# A minibinder for guanylate kinase

The target is guanylate kinase from Eubacteriales.

Target sequence: MNKGKLYVISGFSGAGKGTVVRALIDRRPEIALSVSATTRTPRQGEVYGKHYYFLEKKVFEDMIAGDELYEYASYLDNYYGTPRKFVQEKLDAGIDVILEIEMQGALQVKQRAPEAVLIFIVPPKVEILKTRLLNRNTESAEIIERRLKKSSAEVVQMIHYDYIIENNQLEVCVEDVIAVMRAEKIRQVDKHQVMERLCQEFSEILKGEK

Starting minibinder: SRRGESGLSDPAYRQLEFDWADAAHAILMQKIDEDLSDAQLRAKKAALDRRFPDPDLVRLGDRVFKVMYQ

Predicted complex (target, then binder):
């Protein structure tokens, strides 16, 4: 049975992770994007089941207690998590799955699924993170500085990631992610099975009919 | 330093890197969340270096922890 491959894409706030994932899915619509669950209220323009499953806190806590989440974490007094059922159903059907999640959740996924491929998106310069956060004009300078401090503390955890990909030009970054996915599919080849098949084929031509 | 001694990562060294990273991150988050003094942070960095004396990790830690001093 050929299972799908699980990919986790992370990045610092402001690194353009969401734009990369959106462009990737546009290029490769056969890939399933997991929709996270959250306890925060929807923002303007967000749609239940497309951007997030917006849940009551009690419902989310029941999912934690029921082991219904692949990973979960807290951010700014809200929970975020990945429902297990969707991910497992897609993988079992041979469909590759993308998780667009924070580093804390990515490390939980790697513990549960060591075969998961972790990709971290970085900006060409760290200053770009600050500039993008300020330009959103949705948070105070104090909050942005705290987020940058937390991002700086997370740098050491990048060692857990299988790939680090720079997002300088969007199309190049997307091509790099696609290249990773293609390489990982090829890496899955069962070498013993191939070797056994080739030996049988050589035997057939060197020793005649089997 | 055992980092990069072969053309492929040594699994034991990769686990050492993971354990170091988890410990370093915990200290850095403690600095942020509990507002540790520079002296307290230096003491925790010194303890980290004693636990993980690999020269490459000590050097990386020096650079990463430097961001946190007031």

Every structure and every outcome here is a computed prediction, not a measurement.

## The first helix around position 21

What happens if the binder takes asparagine in place of Phe18 and phenylalanine in place of Ala21? Predicted binding is far weaker than for the starting design, our baseline. Phe18 lies against the target's Ile159 and His160, and Ala21 against its Val156, but the variant cannot be placed reliably. Lost nonpolar surface at 18 or crowding at 21 could each be responsible.

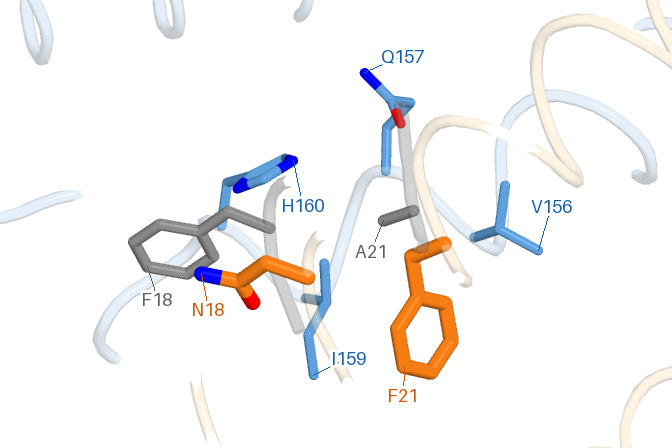
Phenylalanine at 21 and asparagine at 18 near Val156, Ile159 and His160, with old side chains gray, new ones orange and target residues blue. Dashes in these pictures mark polar contacts in a single prediction; the discussion ignores those that don't recur across predictions.

Suppose we go smaller, with glycine in place of Ala21? The design scores below the baseline, and its position on the target is uncertain. Glycine removes the methyl group that meets the target's Val156 and tends to loosen a helix, and either may matter in this setting.

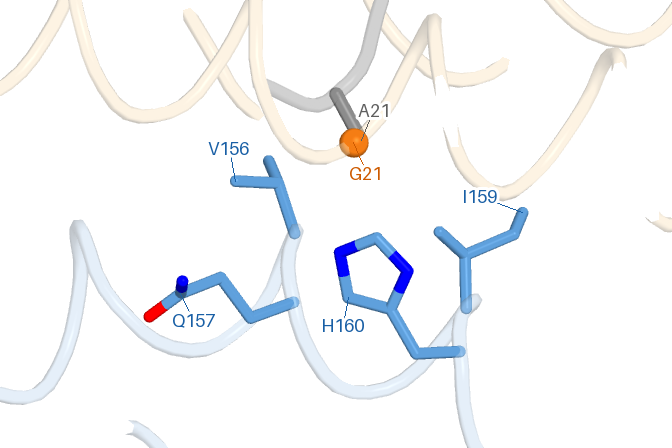
Glycine in place of Ala21, with the target's Val156, Gln157, Ile159 and His160.

How about threonine in place of Ala21, together with methionine in place of His25? The predicted effect is negative. The original residues touch the target's Val156 and Gln157, respectively, and no dependable model shows what their replacements do. Branched threonine may sit poorly in the helix, but this step cannot separate the swaps.

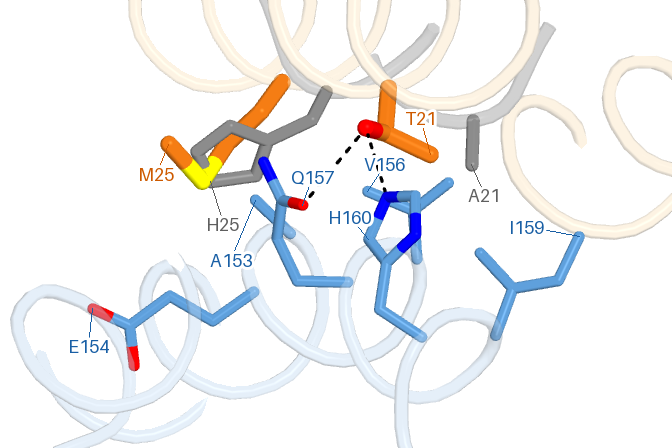
Threonine at 21 and methionine at 25, near the target's Ala153, Val156 and Gln157.

## Where the first and third helices meet the target

What follows from methionine in place of Ala24 and threonine in place of Met68? This pair scores far below the baseline, with no settled binding arrangement. Ala24 meets the target's Val156, while Met68 reaches from the binder's third helix to the target's Lys149 and Ala153. Methionine may crowd the first site, or short, polar threonine may leave the second uncovered.

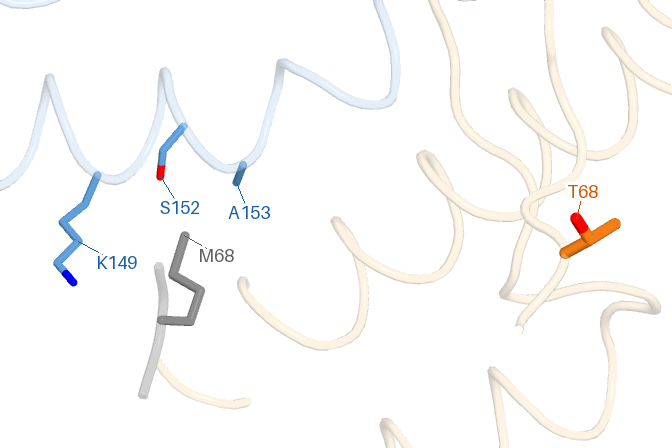
Threonine in place of Met68, overlaid on the earlier design's pose beside the target's Lys149, Ser152 and Ala153.

And glutamate in place of both Met29 and Met68? Predicted binding is much weaker, and the docking is unreliable. These methionines rest on the target's Lys150 and Lys149, respectively, so opposite charges might look attractive. But lysine also has a long hydrocarbon stem, which may be what the methionines use. Neither swap is tested alone.

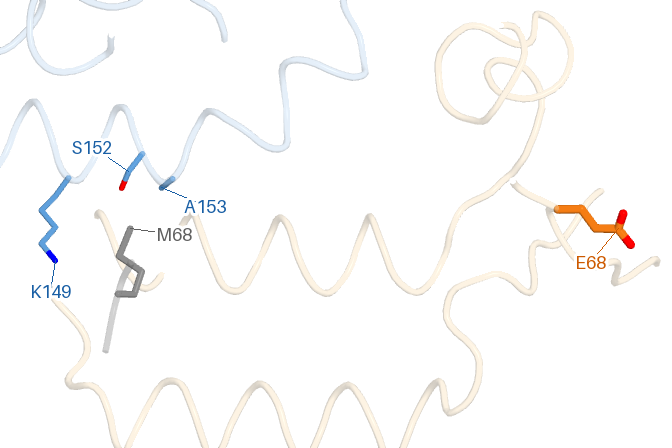
Glutamate in place of Met68, overlaid on the earlier design's pose near the target's Lys149, Ser152 and Ala153.

## Along the first helix

What does tyrosine in place of His25 do? The predicted effect is positive, and this design becomes the baseline. Histidine rests only on the target's Gln157, whereas tyrosine spreads across Ala153, Glu154, Val156 and Gln157. The binder's Leu28 also gains contact with Val156. The larger ring probably helps by covering more of the target helix, with a hydroxyl that suits partly polar surroundings.

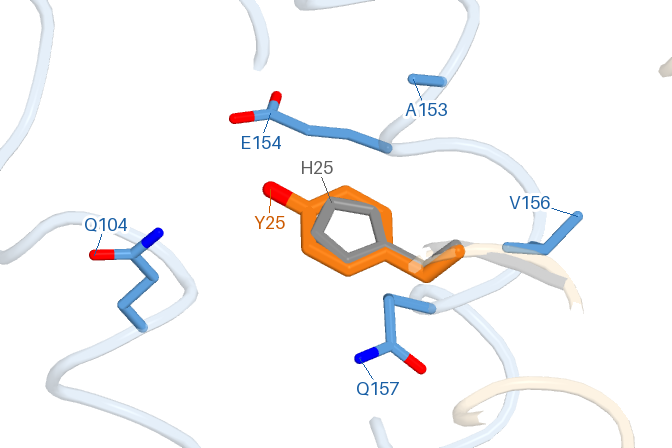
Tyrosine in place of His25, with the target's Gln104, Ala153, Glu154, Val156 and Gln157.

With Tyr25 retained, what comes of arginine in place of Glu17 and tryptophan in place of Phe18? The variant scores below the baseline. Arginine keeps glutamate's contact with the target's Ile159, but tryptophan leaves Ile159 and touches Lys110 along with His160. The binder's Asp22 also loses its hydrogen bond to the target's Gln157, a possible cost that cannot be assigned to either swap.

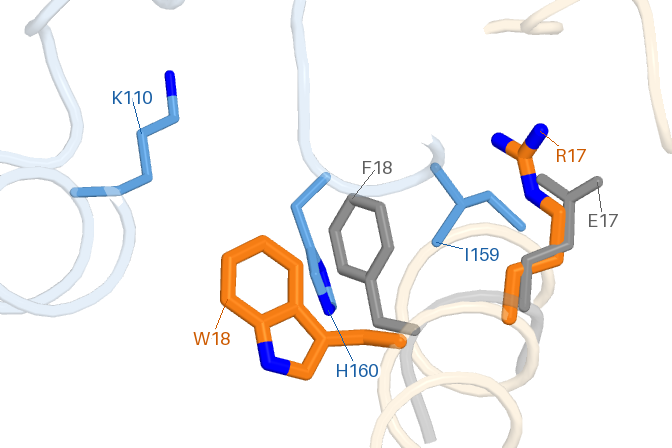
Tryptophan at 18 and arginine at 17, with the target's Lys110, Ile159 and His160.

What about methionine in place of Asp22? Predicted binding is weaker. Aspartate hydrogen-bonds to the target's Gln157 and His160, while methionine only grazes them and Leu107. Elsewhere, the binder's Phe18 slips off Ile159, although its Ala21 reaches His160 and its Arg14 forms a salt bridge with the target's Asp162. Those gains apparently do not repay the losses, suggesting that this site needs a good hydrogen-bond acceptor.

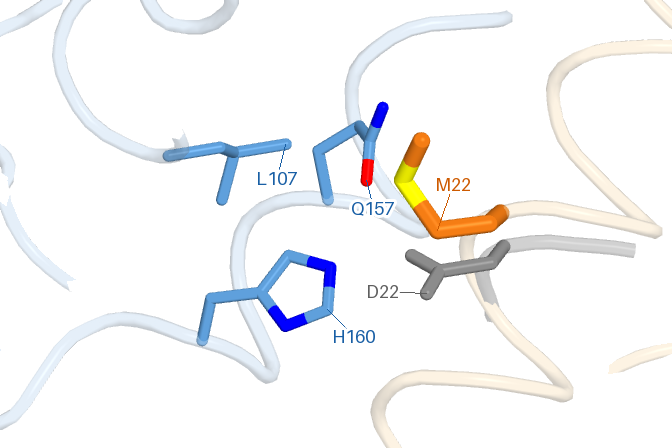
Methionine in place of Asp22, beside the target's Leu107, Gln157 and His160.

How does the binder fare with tyrosine in place of Asp22 and lysine in place of Tyr25? The predicted effect is strongly negative, and no trustworthy complex emerges. This step removes both the carboxylate that bonds to the target's Gln157 and His160 and the ring that covers the patch around Ala153. Either loss could contribute.

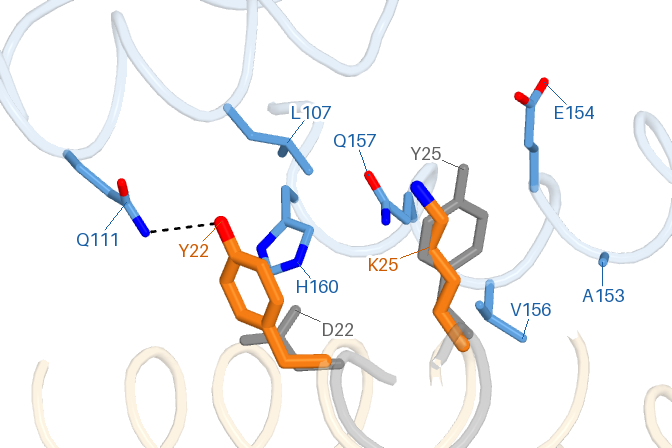
Lysine at 25 and tyrosine at 22, near the target's Ala153, Glu154, Gln157 and His160.

Farther along the helix, what is the result of glycine in place of Asp33? It scores below the baseline. Aspartate only brushes the target's Lys150, and glycine has no lasting contact, so direct contacts explain little. A floppier helix, or less negative charge near a basic patch, could be the reason.

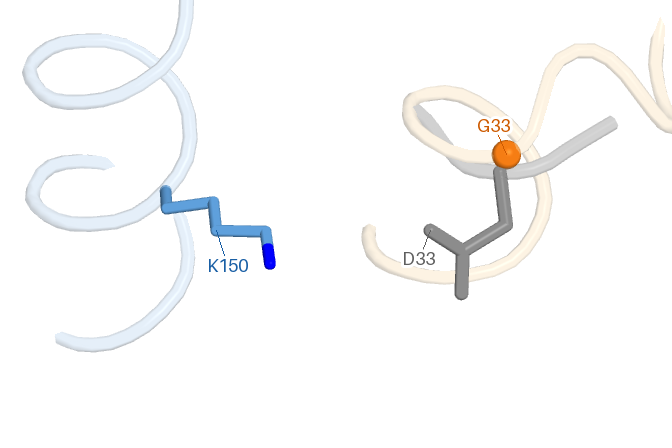
Glycine in place of Asp33, with the target's Lys150.

## Position 18 and the patches along the target helix

What do we get from lysine in place of Phe18 and phenylalanine in place of Trp20? Predicted binding is about the same, so the baseline stays. Lysine keeps the target's His160 but not Ile159. The smaller ring at 20 loses hold of the target's Val156, as do the binder's Tyr25 and Leu28. A new hydrogen bond from the binder's Arg14 to the backbone of Ile159 may offset these losses.

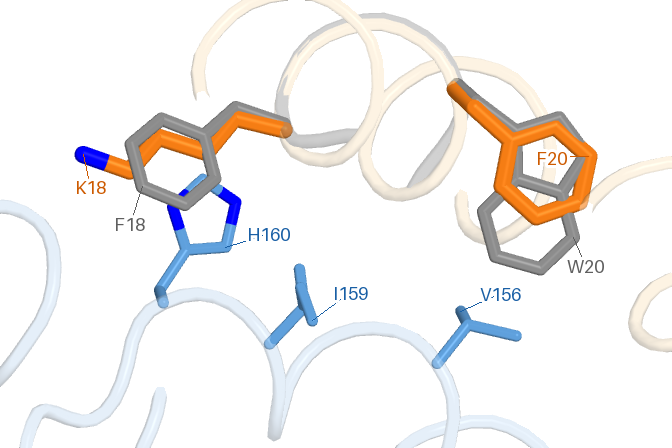
Lysine at 18 and phenylalanine at 20, with the target's Val156, Ile159 and His160.

What about leucine in place of Phe18 with phenylalanine in place of Met68? The predicted effect is roughly neutral, and neither swap is kept. Leucine preserves the packing on the target's Ile159 and His160. Met68 touches just Ala153 in this baseline, and phenylalanine adds Ser152. The binder's Arg14 again bonds to the Ile159 backbone, while its Leu28 leaves Val156. Both positions seem to tolerate other nonpolar shapes.

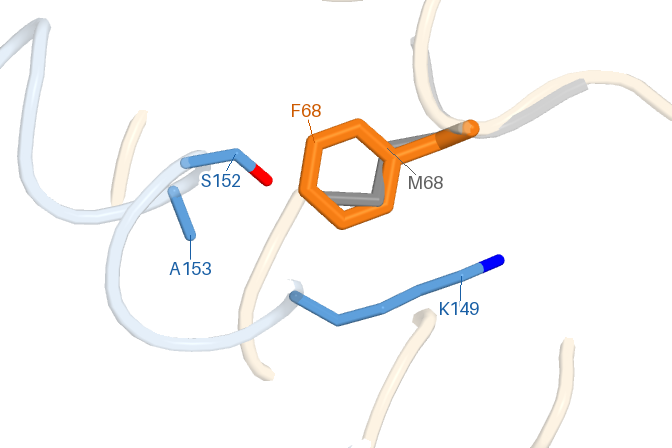
Phenylalanine in place of Met68, with the target's Lys149, Ser152 and Ala153.

And lysine in place of Phe18, paired with leucine in place of Met68? This combination scores above the baseline, and both swaps carry forward. Lysine again retains only the target's His160, while position 68 shifts from Ala153 to Lys149. Leucine suits both a helix and a lysine's hydrocarbon stem, but the contacts do not clearly explain the gain, and neither swap can claim it alone.

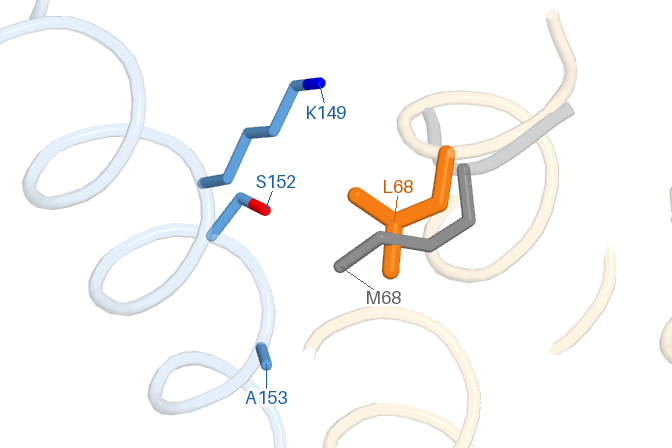
Leucine in place of Met68, beside the target's Lys149, Ser152 and Ala153.

## The two ends of the first helix's contact face

Does leucine in place of Ile32 make a difference? Predicted binding is essentially unchanged, and Ile32 stays. Both isomers lie against the target's Lys149 and Lys150, so their branching seems to matter little. A salt bridge that the binder's Asp33 makes with the target's Arg146 in this baseline disappears, without an evident penalty.

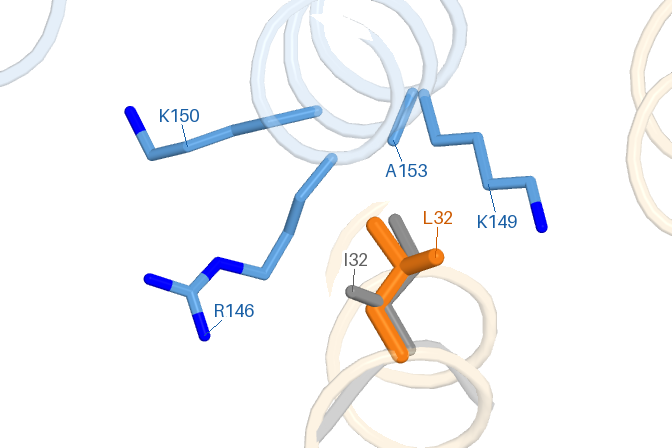
Leucine in place of Ile32, with the target's Arg146, Lys149, Lys150 and Ala153.

What happens with tryptophan in place of Glu17 and glycine in place of Ala21? Predicted binding is stronger, and the pair enters the baseline. Tryptophan meets the target's Ile159, as glutamate does, but offers a broad nonpolar face, and the binder's Lys18 now reaches Ile159 too. Glycine only skims the target's Val156 and Gln157. Since glycine alone scores lower in the starting design, Trp17 may outweigh its cost, or glycine may fit better among the changed neighbors.

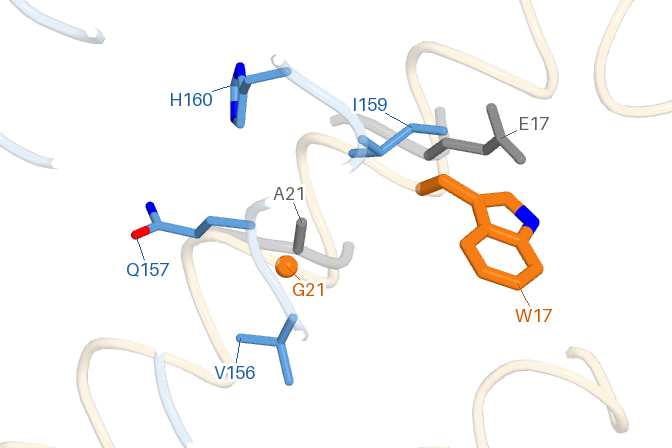
Glycine at 21 and tryptophan at 17, with the target's Val156, Gln157, Ile159 and His160.

What of tryptophan in place of Gly21 and serine in place of Asp22? The design scores far below the baseline and has no well-defined place on the target. The bulky ring probably lacks room beside the target's Val156, and serine may be too short to reproduce aspartate's hydrogen bonds to Gln157 and His160.

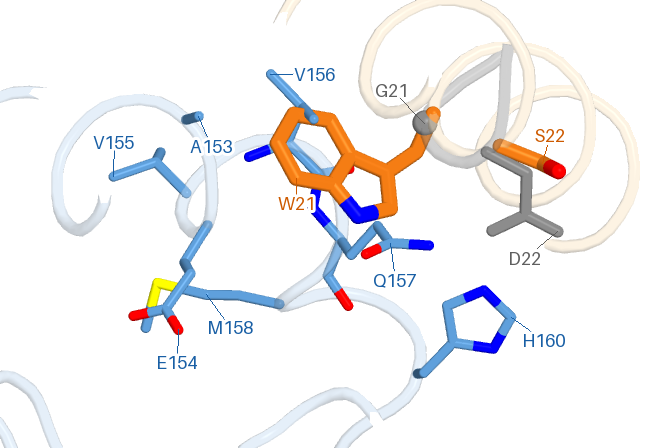
Tryptophan at 21 and serine at 22, overlaid on the earlier design's pose near the target's Val156, Gln157 and His160.

## The whole interface

The best design carries Trp17, Lys18, Gly21, Tyr25 and Leu68. It scores far above the starting design, and its interface is modelled with confidence.

Final minibinder: SRRGESGLSDPAYRQLWKDWGDAAYAILMQKIDEDLSDAQLRAKKAALDRRFPDPDLVRLGDRVFKVLYQ

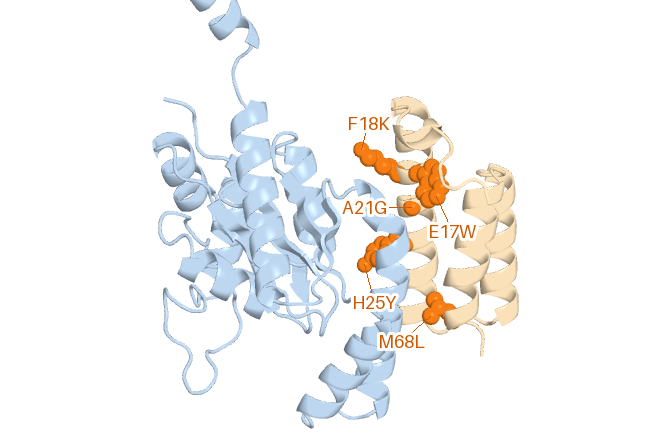
The final complex, with the target pale blue, the binder pale orange and side chains that differ from the start as orange spheres.

The predictions favor a largely nonpolar face along the target's helical stretch from Arg146 to His160. The binder's Trp20, Ala24, Leu28 and Val64 surround Val156, while its Arg14, Trp17 and Lys18 cover Ile159. Tyrosine at 25, the only swap that improves the prediction on its own, spans the patch from Ala153 to Gln157 and also reaches the target's Gln104. Nonpolar side chains at binder positions 29, 32 and 68 suit the target's Lys149 and Lys150, while position 18 accepts phenylalanine, leucine or lysine in the combinations tried.

They also favor keeping the binder's Asp22 for its hydrogen bonds to Gln157 and His160, and its Asp33 near Arg146. Position 21 appears to need alanine or, in the right company, glycine. The predictions argue against bulk at 21, short polar or acidic residues at 68, and adding acids merely because a target lysine is near, though each of these warnings rests on paired swaps.